The target was a tetratricopeptide repeat protein from Bacteroidota, or possibly a single domain of one.

Target sequence: MTTTSQRLDLLLGILKETPNDSFVIFAIAKEYENIGNQNEAIQYYEKLYQVDPTYVGLYFHWGKIHEEINDSDKAIEIYSMGIEVASLQKDGHAERELRAAKYNCELLQ

The site lay mostly on helices. Leu10, Leu11, Ile14, Phe23 and Phe26 offered a hydrophobic surface, accompanied by the charges of Arg7, Glu17, Asp21 and Lys30, while Phe60, His93, Arg96 and Glu97 contributed from further along the chain.

The starting design was a 78-residue minibinder: MSRRRRRRRRRRRERRRRRYLRQFRRQAASLLRRVLRQAARNGDSPEEVRKKIQLFFELLYDLEEDFYFFFSSDEEEE

Predicted structure:
Amino acid sequence: MTTTSQRLDLLLGILKETPNDSFVIFAIAKEYENIGNQNEAIQYYEKLYQVDPTYVGLYFHWGKIHEEINDSDKAIEIYSMGIEVASLQKDGHAERELRAAKYNCELLQ
Amino acid sequence: MSRRRRRRRRRRRERRRRRYLRQFRRQAASLLRRVLRQAARNGDSPEEVRKKIQLFFELLYDLEEDFYFFFSSDEEEE
Repeated sequence: MTTTSQRLDLLLGILKETPNDSFVIFAIAKEYENIGNQNEAIQYYEKLYQVDPTYVGLYFHWGKIHEEINDSDKAIEIYSMGIEVASLQKDGHAERELRAAKYNCELLQ
Repeated sequence: MSRRRRRRRRRRRERRRRRYLRQFRRQAASLLRRVLRQAARNGDSPEEVRKKIQLFFELLYDLEEDFYFFFSSDEEEE
């Protein structure tokens, strides 16, 4: 029974009471990533996308984890979605970061 | 790049950073309130509440660093 397992239990319990809370879903995804469970992290990033596709912070982390598992085609798709979201929100910084991530991913293919 | 231009870029980065930090802190405060509300509903003992608060702050500390990773490229824009 580790501190990280206890943190997940806390977050999962809160999520049951507020199943559409974007910040809680993001926190769960990051916690799974921190313990090296990339598969669960991706599933919670996908849940965040379903709940709140306008959560612009999602796309950078979700794309990066797909790069880490060598799924560059998926990462590029995710970055492209994020660029559109950032553009619609007039978030120039997020758009610039996502374009750089996409470009670097394409160069490495 | 002139010194005036570098100072303006630094000030812009700092304002953006403070804005994102406030956003993060608002979401964190909302989450803490829910943790405490859930603990009250569950009838948690004072020790159980203290443990949940400890876990919350440990989690928040890690999330803050992950949150800032998204914006680190601004600090290397030279």

It met the site with two helices and a trailing loop, and served as the first reference, the best design so far against which a step was judged. All structures and effects here were computed by comparing predicted interfaces, and none was measured. Substitutions always refer to the binder.

Grafting S73K and D74E onto the reference left its predicted grip essentially unchanged. Both sat in the binder's loop, where position 73 made no lasting contact as serine or lysine. Asp74 had formed a salt bridge with target Arg96 while lying near the like charge of target Glu97; the longer glutamate rested on target His93 instead. Losing an attraction and a repulsion together may have evened out. The reference stayed.

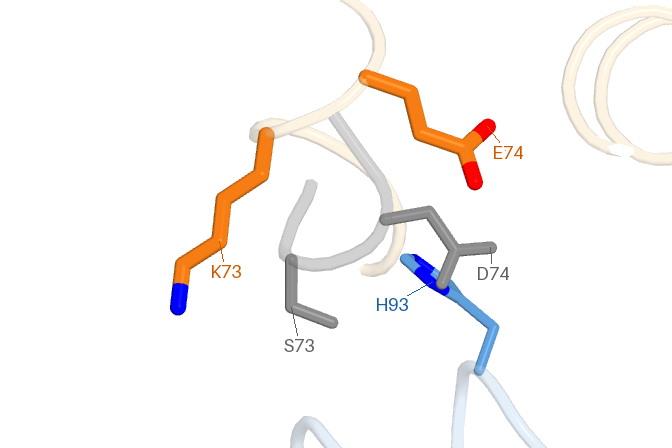
D74E and S73K with target His93, the old binder laid onto the new pose, with old side chains gray, new ones orange and target residues blue. The close-ups each come from a single predicted structure, whose polar contacts are dashed; a bond that most other predictions lack is treated as absent in the text.

In the modelled complex, F71Q was roughly neutral for affinity and was not kept. Phe71, in the binder's loop, had packed on target His93, whereas glutamine only grazed target Phe60, Glu97 and Ala101. That aromatic contact was apparently dispensable.

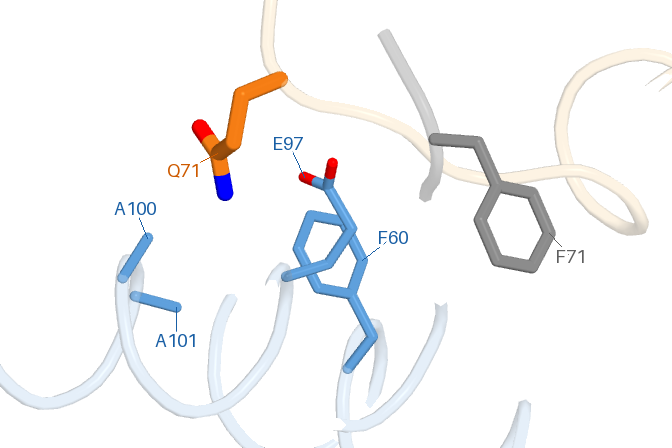
F71Q with target Phe60, Glu97, Ala100 and Ala101, the old binder laid onto the new pose.

The next step, R34L with F71H, was predicted to stabilize the complex. In the binder's first helix, Arg34 had leaned on target Ile14 and paired with target Asp21. Leucine gave up the salt bridge but packed on both Ile14 and Thr18 of the target, although binder Leu31 lost touch with Ile14. In the loop, His71 exchanged packing on target His93 for a hydrogen bond to target Glu97. Either the nonpolar fit or the new bond could have helped, and the two were not separated. This design became the reference.

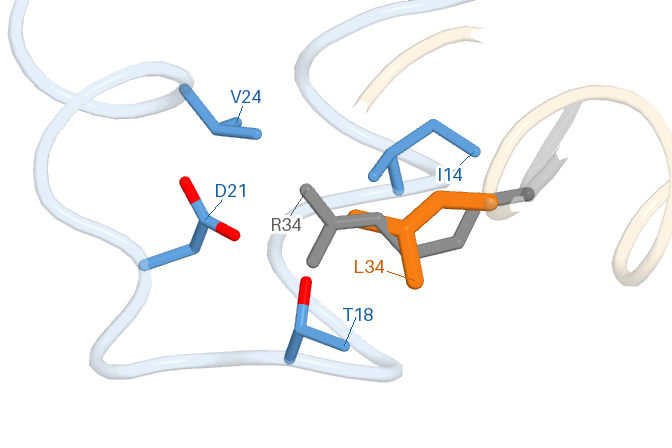
R34L with target Ile14, Thr18, Asp21 and Val24.

For L59I, the computed verdict was an equivalent binder. Leu59, in the binder's second helix, had touched target Leu11 and Glu31; isoleucine kept Leu11 and reached target Arg7 instead of Glu31. The two isomers presumably covered this spot about equally well, and leucine stayed.

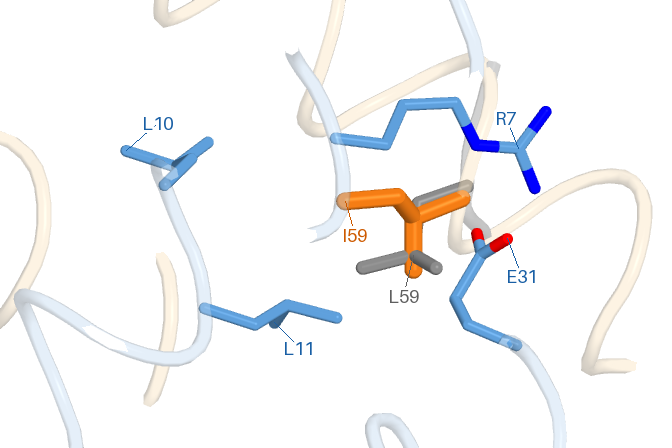
L59I with target Arg7, Leu10, Leu11 and Glu31.

With L59D and L63I in place, the binder was predicted to bind far more loosely, and the pair was dropped. No reliable pose emerged, so the new contacts could not be read. In the reference, binder Leu59 had lain on target Leu11 and Glu31, and binder Leu63 on target Phe26, Ala27 and Lys30. Aspartate would put a negative charge beside both a leucine and another acid, while the β-branched isoleucine might fit poorly at 63. Either could have been responsible.

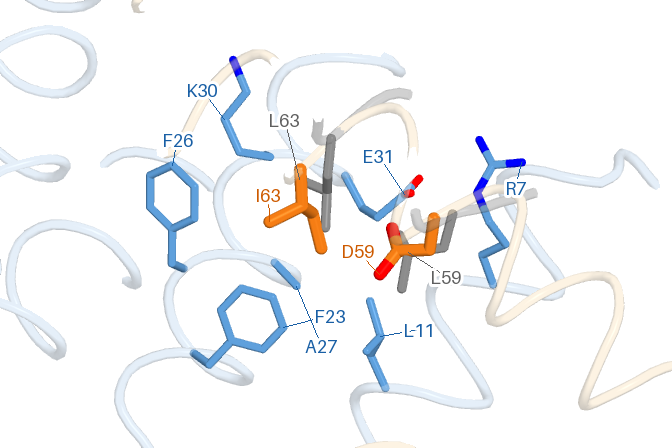
L63I and L59D with target Arg7, Leu11, Phe23, Phe26, Ala27, Lys30 and Glu31.

Introducing Q27N left the modelled grip much as it was. Glutamine and asparagine both packed on target Phe23 from the binder's first helix, so shortening the amide side chain by one methylene seemed to matter little. The reference kept Gln27.

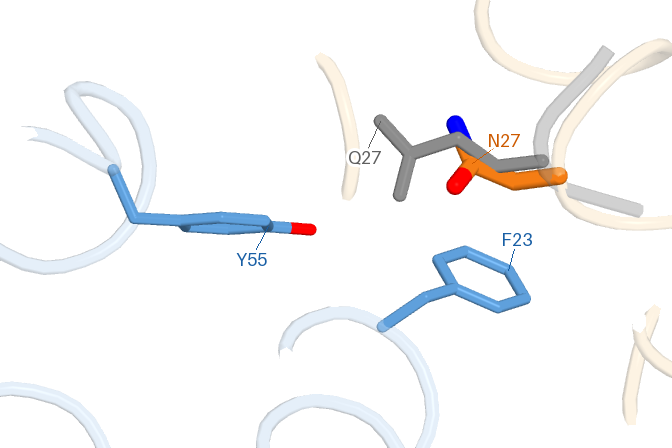
Q27N with target Phe23 and Tyr55.

S30R came out as neutral for predicted affinity and was not carried forward. Ser30, in the binder's first helix, had no persistent partner, and arginine reached out to form a salt bridge with target Asp21. Exposed ion pairs often barely repay the cost of shedding water and fixing a flexible side chain, which may have been the case here.

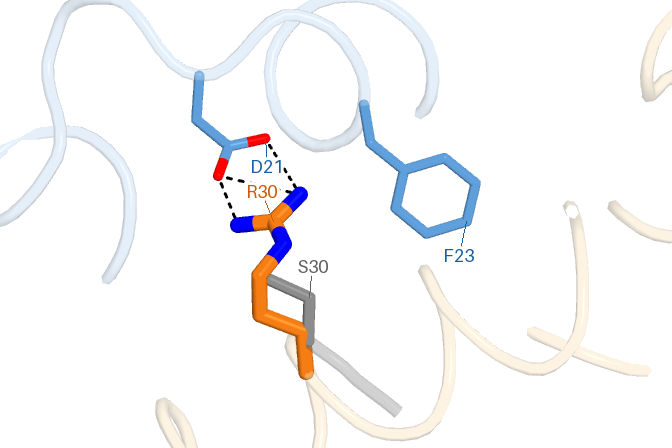
S30R with target Asp21 and Phe23.

Combining Q38Y with D74E made little difference to the complex's computed stability. Binder Gln38 had packed on target Ile14 and Glu17, and the larger tyrosine spread onto target Leu10 and Gly13 as well. In the loop, Glu74 no longer sat near the like charge of target Glu97, but found no regular partner. The contacts did not explain why wider coverage brought no gain, and the reference stood.

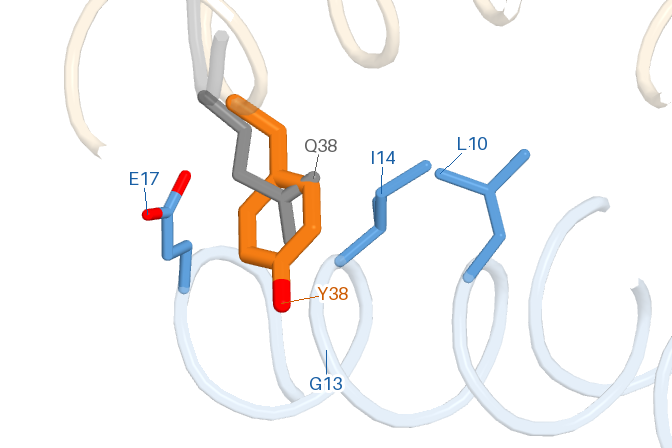
Q38Y with target Leu10, Gly13, Ile14 and Glu17.

R16E was judged an improved binder in the predictions. Arg16, in the binder's first helix, had packed on and hydrogen-bonded to target His93, but it also held a positive charge close to target Arg96. Glutamate lost the hydrogen bond, kept the packing and formed a salt bridge with Arg96. Binder Arg12 now also rested against that arginine, despite their like charges. As the only substitution, R16E could take the credit, most plausibly for turning a repulsion into an attraction. It was carried forward in the new reference.

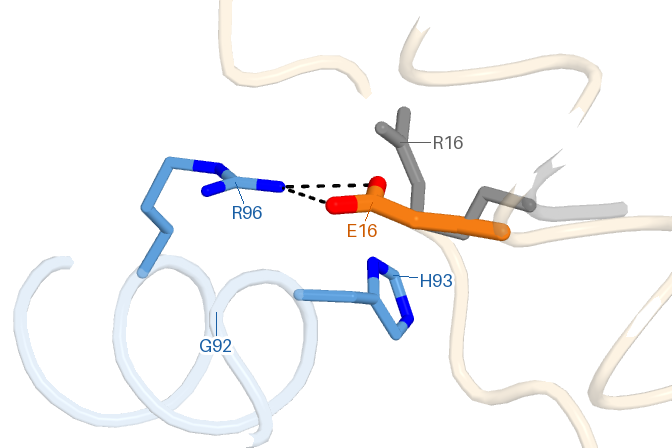
R16E with target Gly92, His93 and Arg96.

Once R12E and E16Y were introduced, the binder was expected to bind more loosely. Glu12 did not settle against target Arg96 as Arg12 had, and Tyr16 still packed on target His93 but could not supply the salt bridge to Arg96. Binder Tyr20 and Tyr68 lost their contacts with His93, and binder Lys51 its hydrogen bond to target Gln6. The missing bridge was a likely cause, though not isolated, and an acid one turn away evidently did not replace it. Both were discarded.

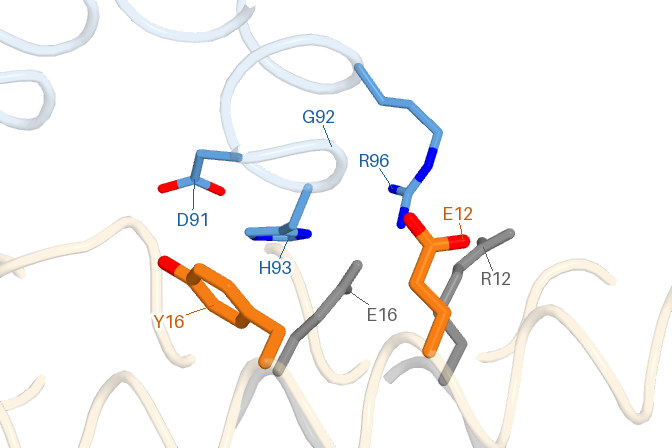
E16Y and R12E with target Asp91, Gly92, His93 and Arg96.

Adding R12M and Q38M to the reference left its predicted hold about the same, and neither was retained. Met12 only brushed target Arg96, removing a like-charge pairing, but binder Arg13 then approached the same residue. Met38 kept the packing on target Ile14 and Glu17 without glutamine's hydrogen bond to the backbone of target Gly13. Binder Leu34 shifted from Ile14 to Glu17, and binder Lys52 left target Leu10. Neither Arg12 nor that hydrogen bond appeared essential.

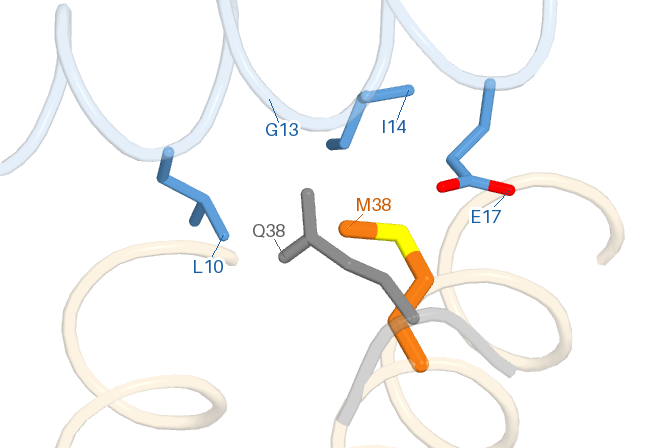
Q38M with target Leu10, Gly13, Ile14 and Glu17.

L59I, tried on the updated reference, was neutral for modelled affinity. Isoleucine kept leucine's contact with target Leu11 and added target Arg7. Binder Leu60 gained packing on target Phe23, while binder Gln38 lost its bond to target Gly13. This agreed with the earlier result, and leucine again stayed.

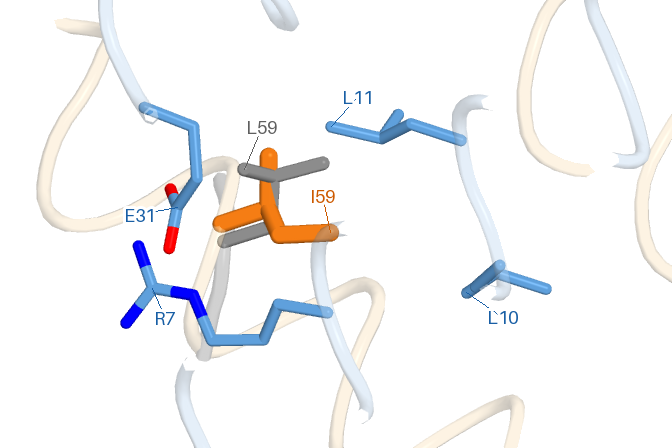
L59I with target Arg7, Leu10, Leu11 and Glu31.

Together, E58A and L59R left the predicted complex about as stable as before. Binder Glu58 had only skimmed target Thr3 and Arg7, and alanine made no lasting contact. Arg59 left target Leu11 but packed on target Arg7 and Asn34, hydrogen-bonded to the latter and formed a salt bridge with target Glu31. Binder Leu31 took up packing on Leu11, while binder Asp62 lost its bridge to Arg7. Position 59 could therefore hold a charge, perhaps because this one was long and complemented Glu31. The reference remained.

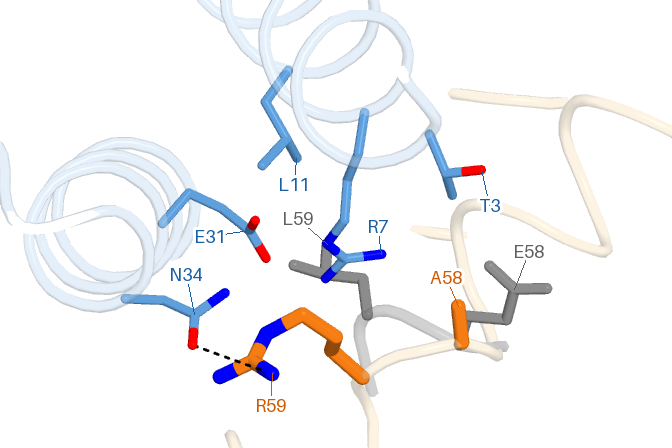
L59R and E58A with target Thr3, Arg7, Leu11, Glu31 and Asn34.

The variant with Q38D and E58D was computed to be an equivalent binder and was set aside. Asp38 still packed on target Ile14 but lost glutamine's contacts with target Gly13 and Glu17, and binder Arg41 now packed on Glu17. Asp58 grazed target Thr3 and Arg7 just as glutamate had. Both positions seemed forgiving of a short acid.

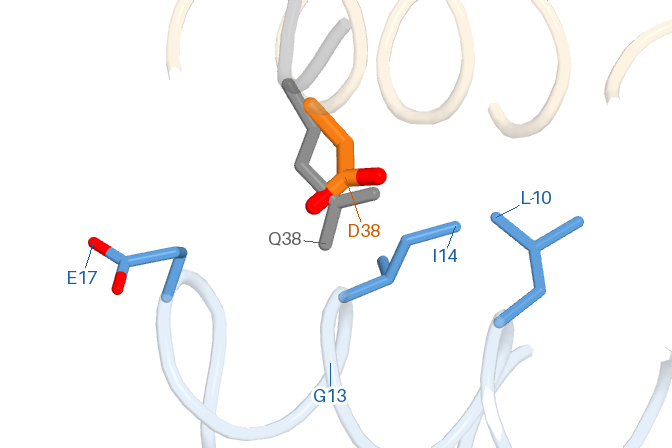
Q38D with target Leu10, Gly13, Ile14 and Glu17.

Carrying R19N, the binder was predicted to bind much as before. Arg19, in its first helix, had made only glancing contact with target Asp91, and asparagine had no regular partner. There was probably little to lose, and the reference was unchanged.

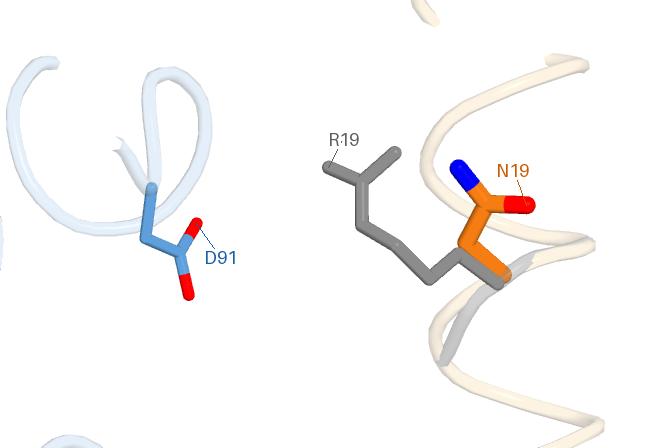
R19N with target Asp91.

Grafting on L31F and K51Q did not appreciably alter the modelled grip, so neither was kept. Binder Leu31 had packed on target Phe23, and the larger phenylalanine also reached target Leu11 and Val24. In the second helix, Gln51 lost lysine's hydrogen bond to target Gln6. Elsewhere, binder Gln27 gained a hydrogen bond to target Tyr55, and binder Leu60 replaced Phe67 against target Phe23. Gains and losses may have cancelled, or each may have been small.

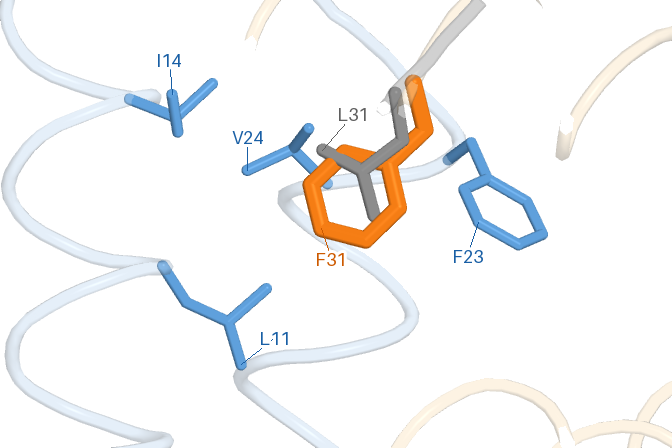
L31F with target Leu11, Ile14, Phe23 and Val24.

A28P with K52M greatly reduced the predicted affinity and was rejected. Binder Ala28 had just reached target Phe23, and proline made no lasting contact; Met52 only grazed target Leu10, on which lysine had packed. Further along the first helix, binder Gln38 lost its packing on target Ile14 and Glu17 and its hydrogen bond to target Gly13. Proline lacks a backbone amide hydrogen and tends to bend helices, making it the likelier culprit, especially as the Lys52 contact had been lost earlier without evident cost. It was not tested alone, however.

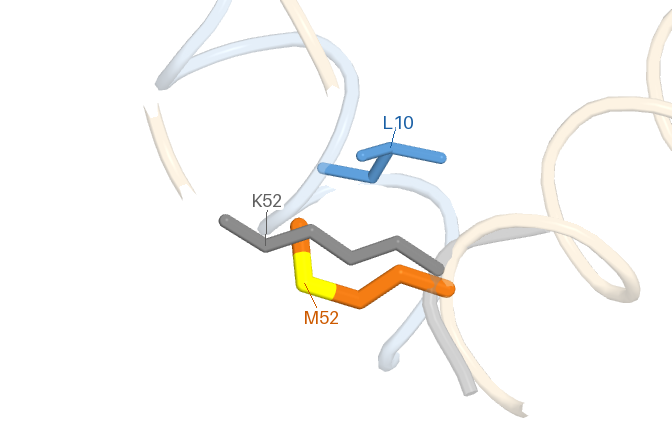
K52M with target Leu10.

The pairing of E16H and D66Y destabilized the modelled complex and was not adopted. Binder His16 kept the packing on target His93 and hydrogen-bonded to target Asp91, but lost the salt bridge to target Arg96. In the second helix, Tyr66 retained aspartate's packing on target Lys30 and backbone hydrogen bond with target His61, and added target Phe26, but gave up the salt bridge to Lys30. Each substitution removed an acid facing a target base, and either loss could have accounted for the decline.

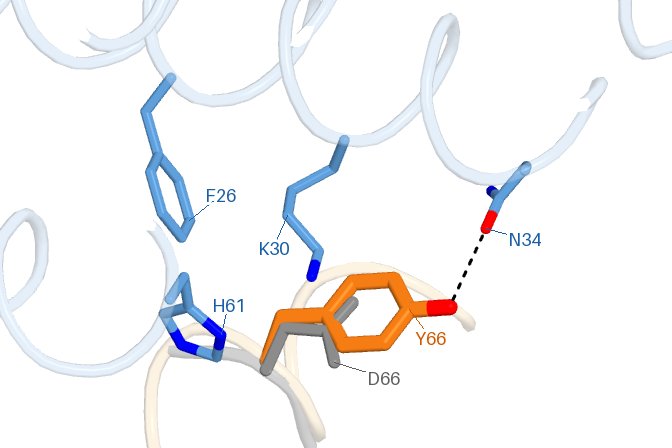
D66Y with target Phe26, Lys30, Asn34 and His61.

The best design overall carried R16E, R34L and F71H. It was predicted to bind better than the start, with a confidently modelled interface.

Final sequence: MSRRRRRRRRRRRERERRRYLRQFRRQAASLLRLVLRQAARNGDSPEEVRKKIQLFFELLYDLEEDFYFFHSSDEEEE

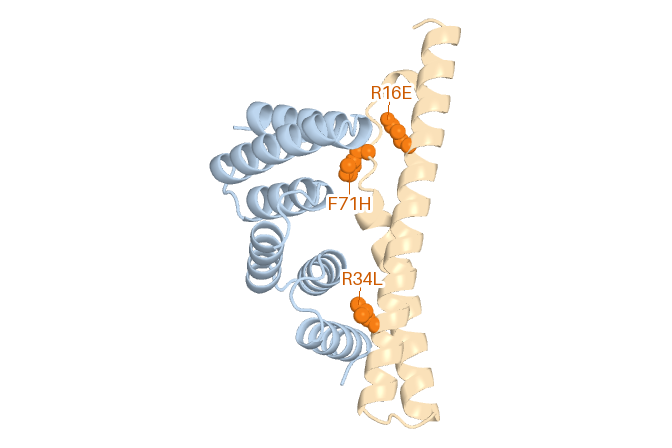
The whole final complex, with the target pale blue, the binder pale orange and the side chains that differ from the start as orange spheres.

For this target, the predictions favored two unbroken helices laying mostly nonpolar side chains on the hydrophobic surface. Binder Phe24, Leu31, Leu63 and Phe67 gathered around target Phe23, binder Leu34 and Val35 covered target Ile14, and binder Leu59 met target Leu11. In the loop, binder Phe69 and His71 lay on target Phe60, and binder Phe70 on target His93. Several of these were never varied, so their importance was inferred from contacts alone.

Around that packing, the predictions favored complementary charges, most clearly a glutamate at binder position 16 facing target Arg96. The best design also paired binder Arg41, Asp62 and Asp66 with target Glu17, Arg7 and Lys30, respectively. Leucine at binder position 34 and histidine at 71 were favored as a pair. Binder positions 12, 19, 27, 30, 38, 58, 73 and 74 tolerated change, position 59 accepted isoleucine or arginine, and extra contacts did not by themselves raise predicted affinity.

The predictions argued against proline within the first helix, aspartate at 59 together with isoleucine at 63, and giving up the acids at 16 and 66, although each of those warnings came from a step with paired substitutions.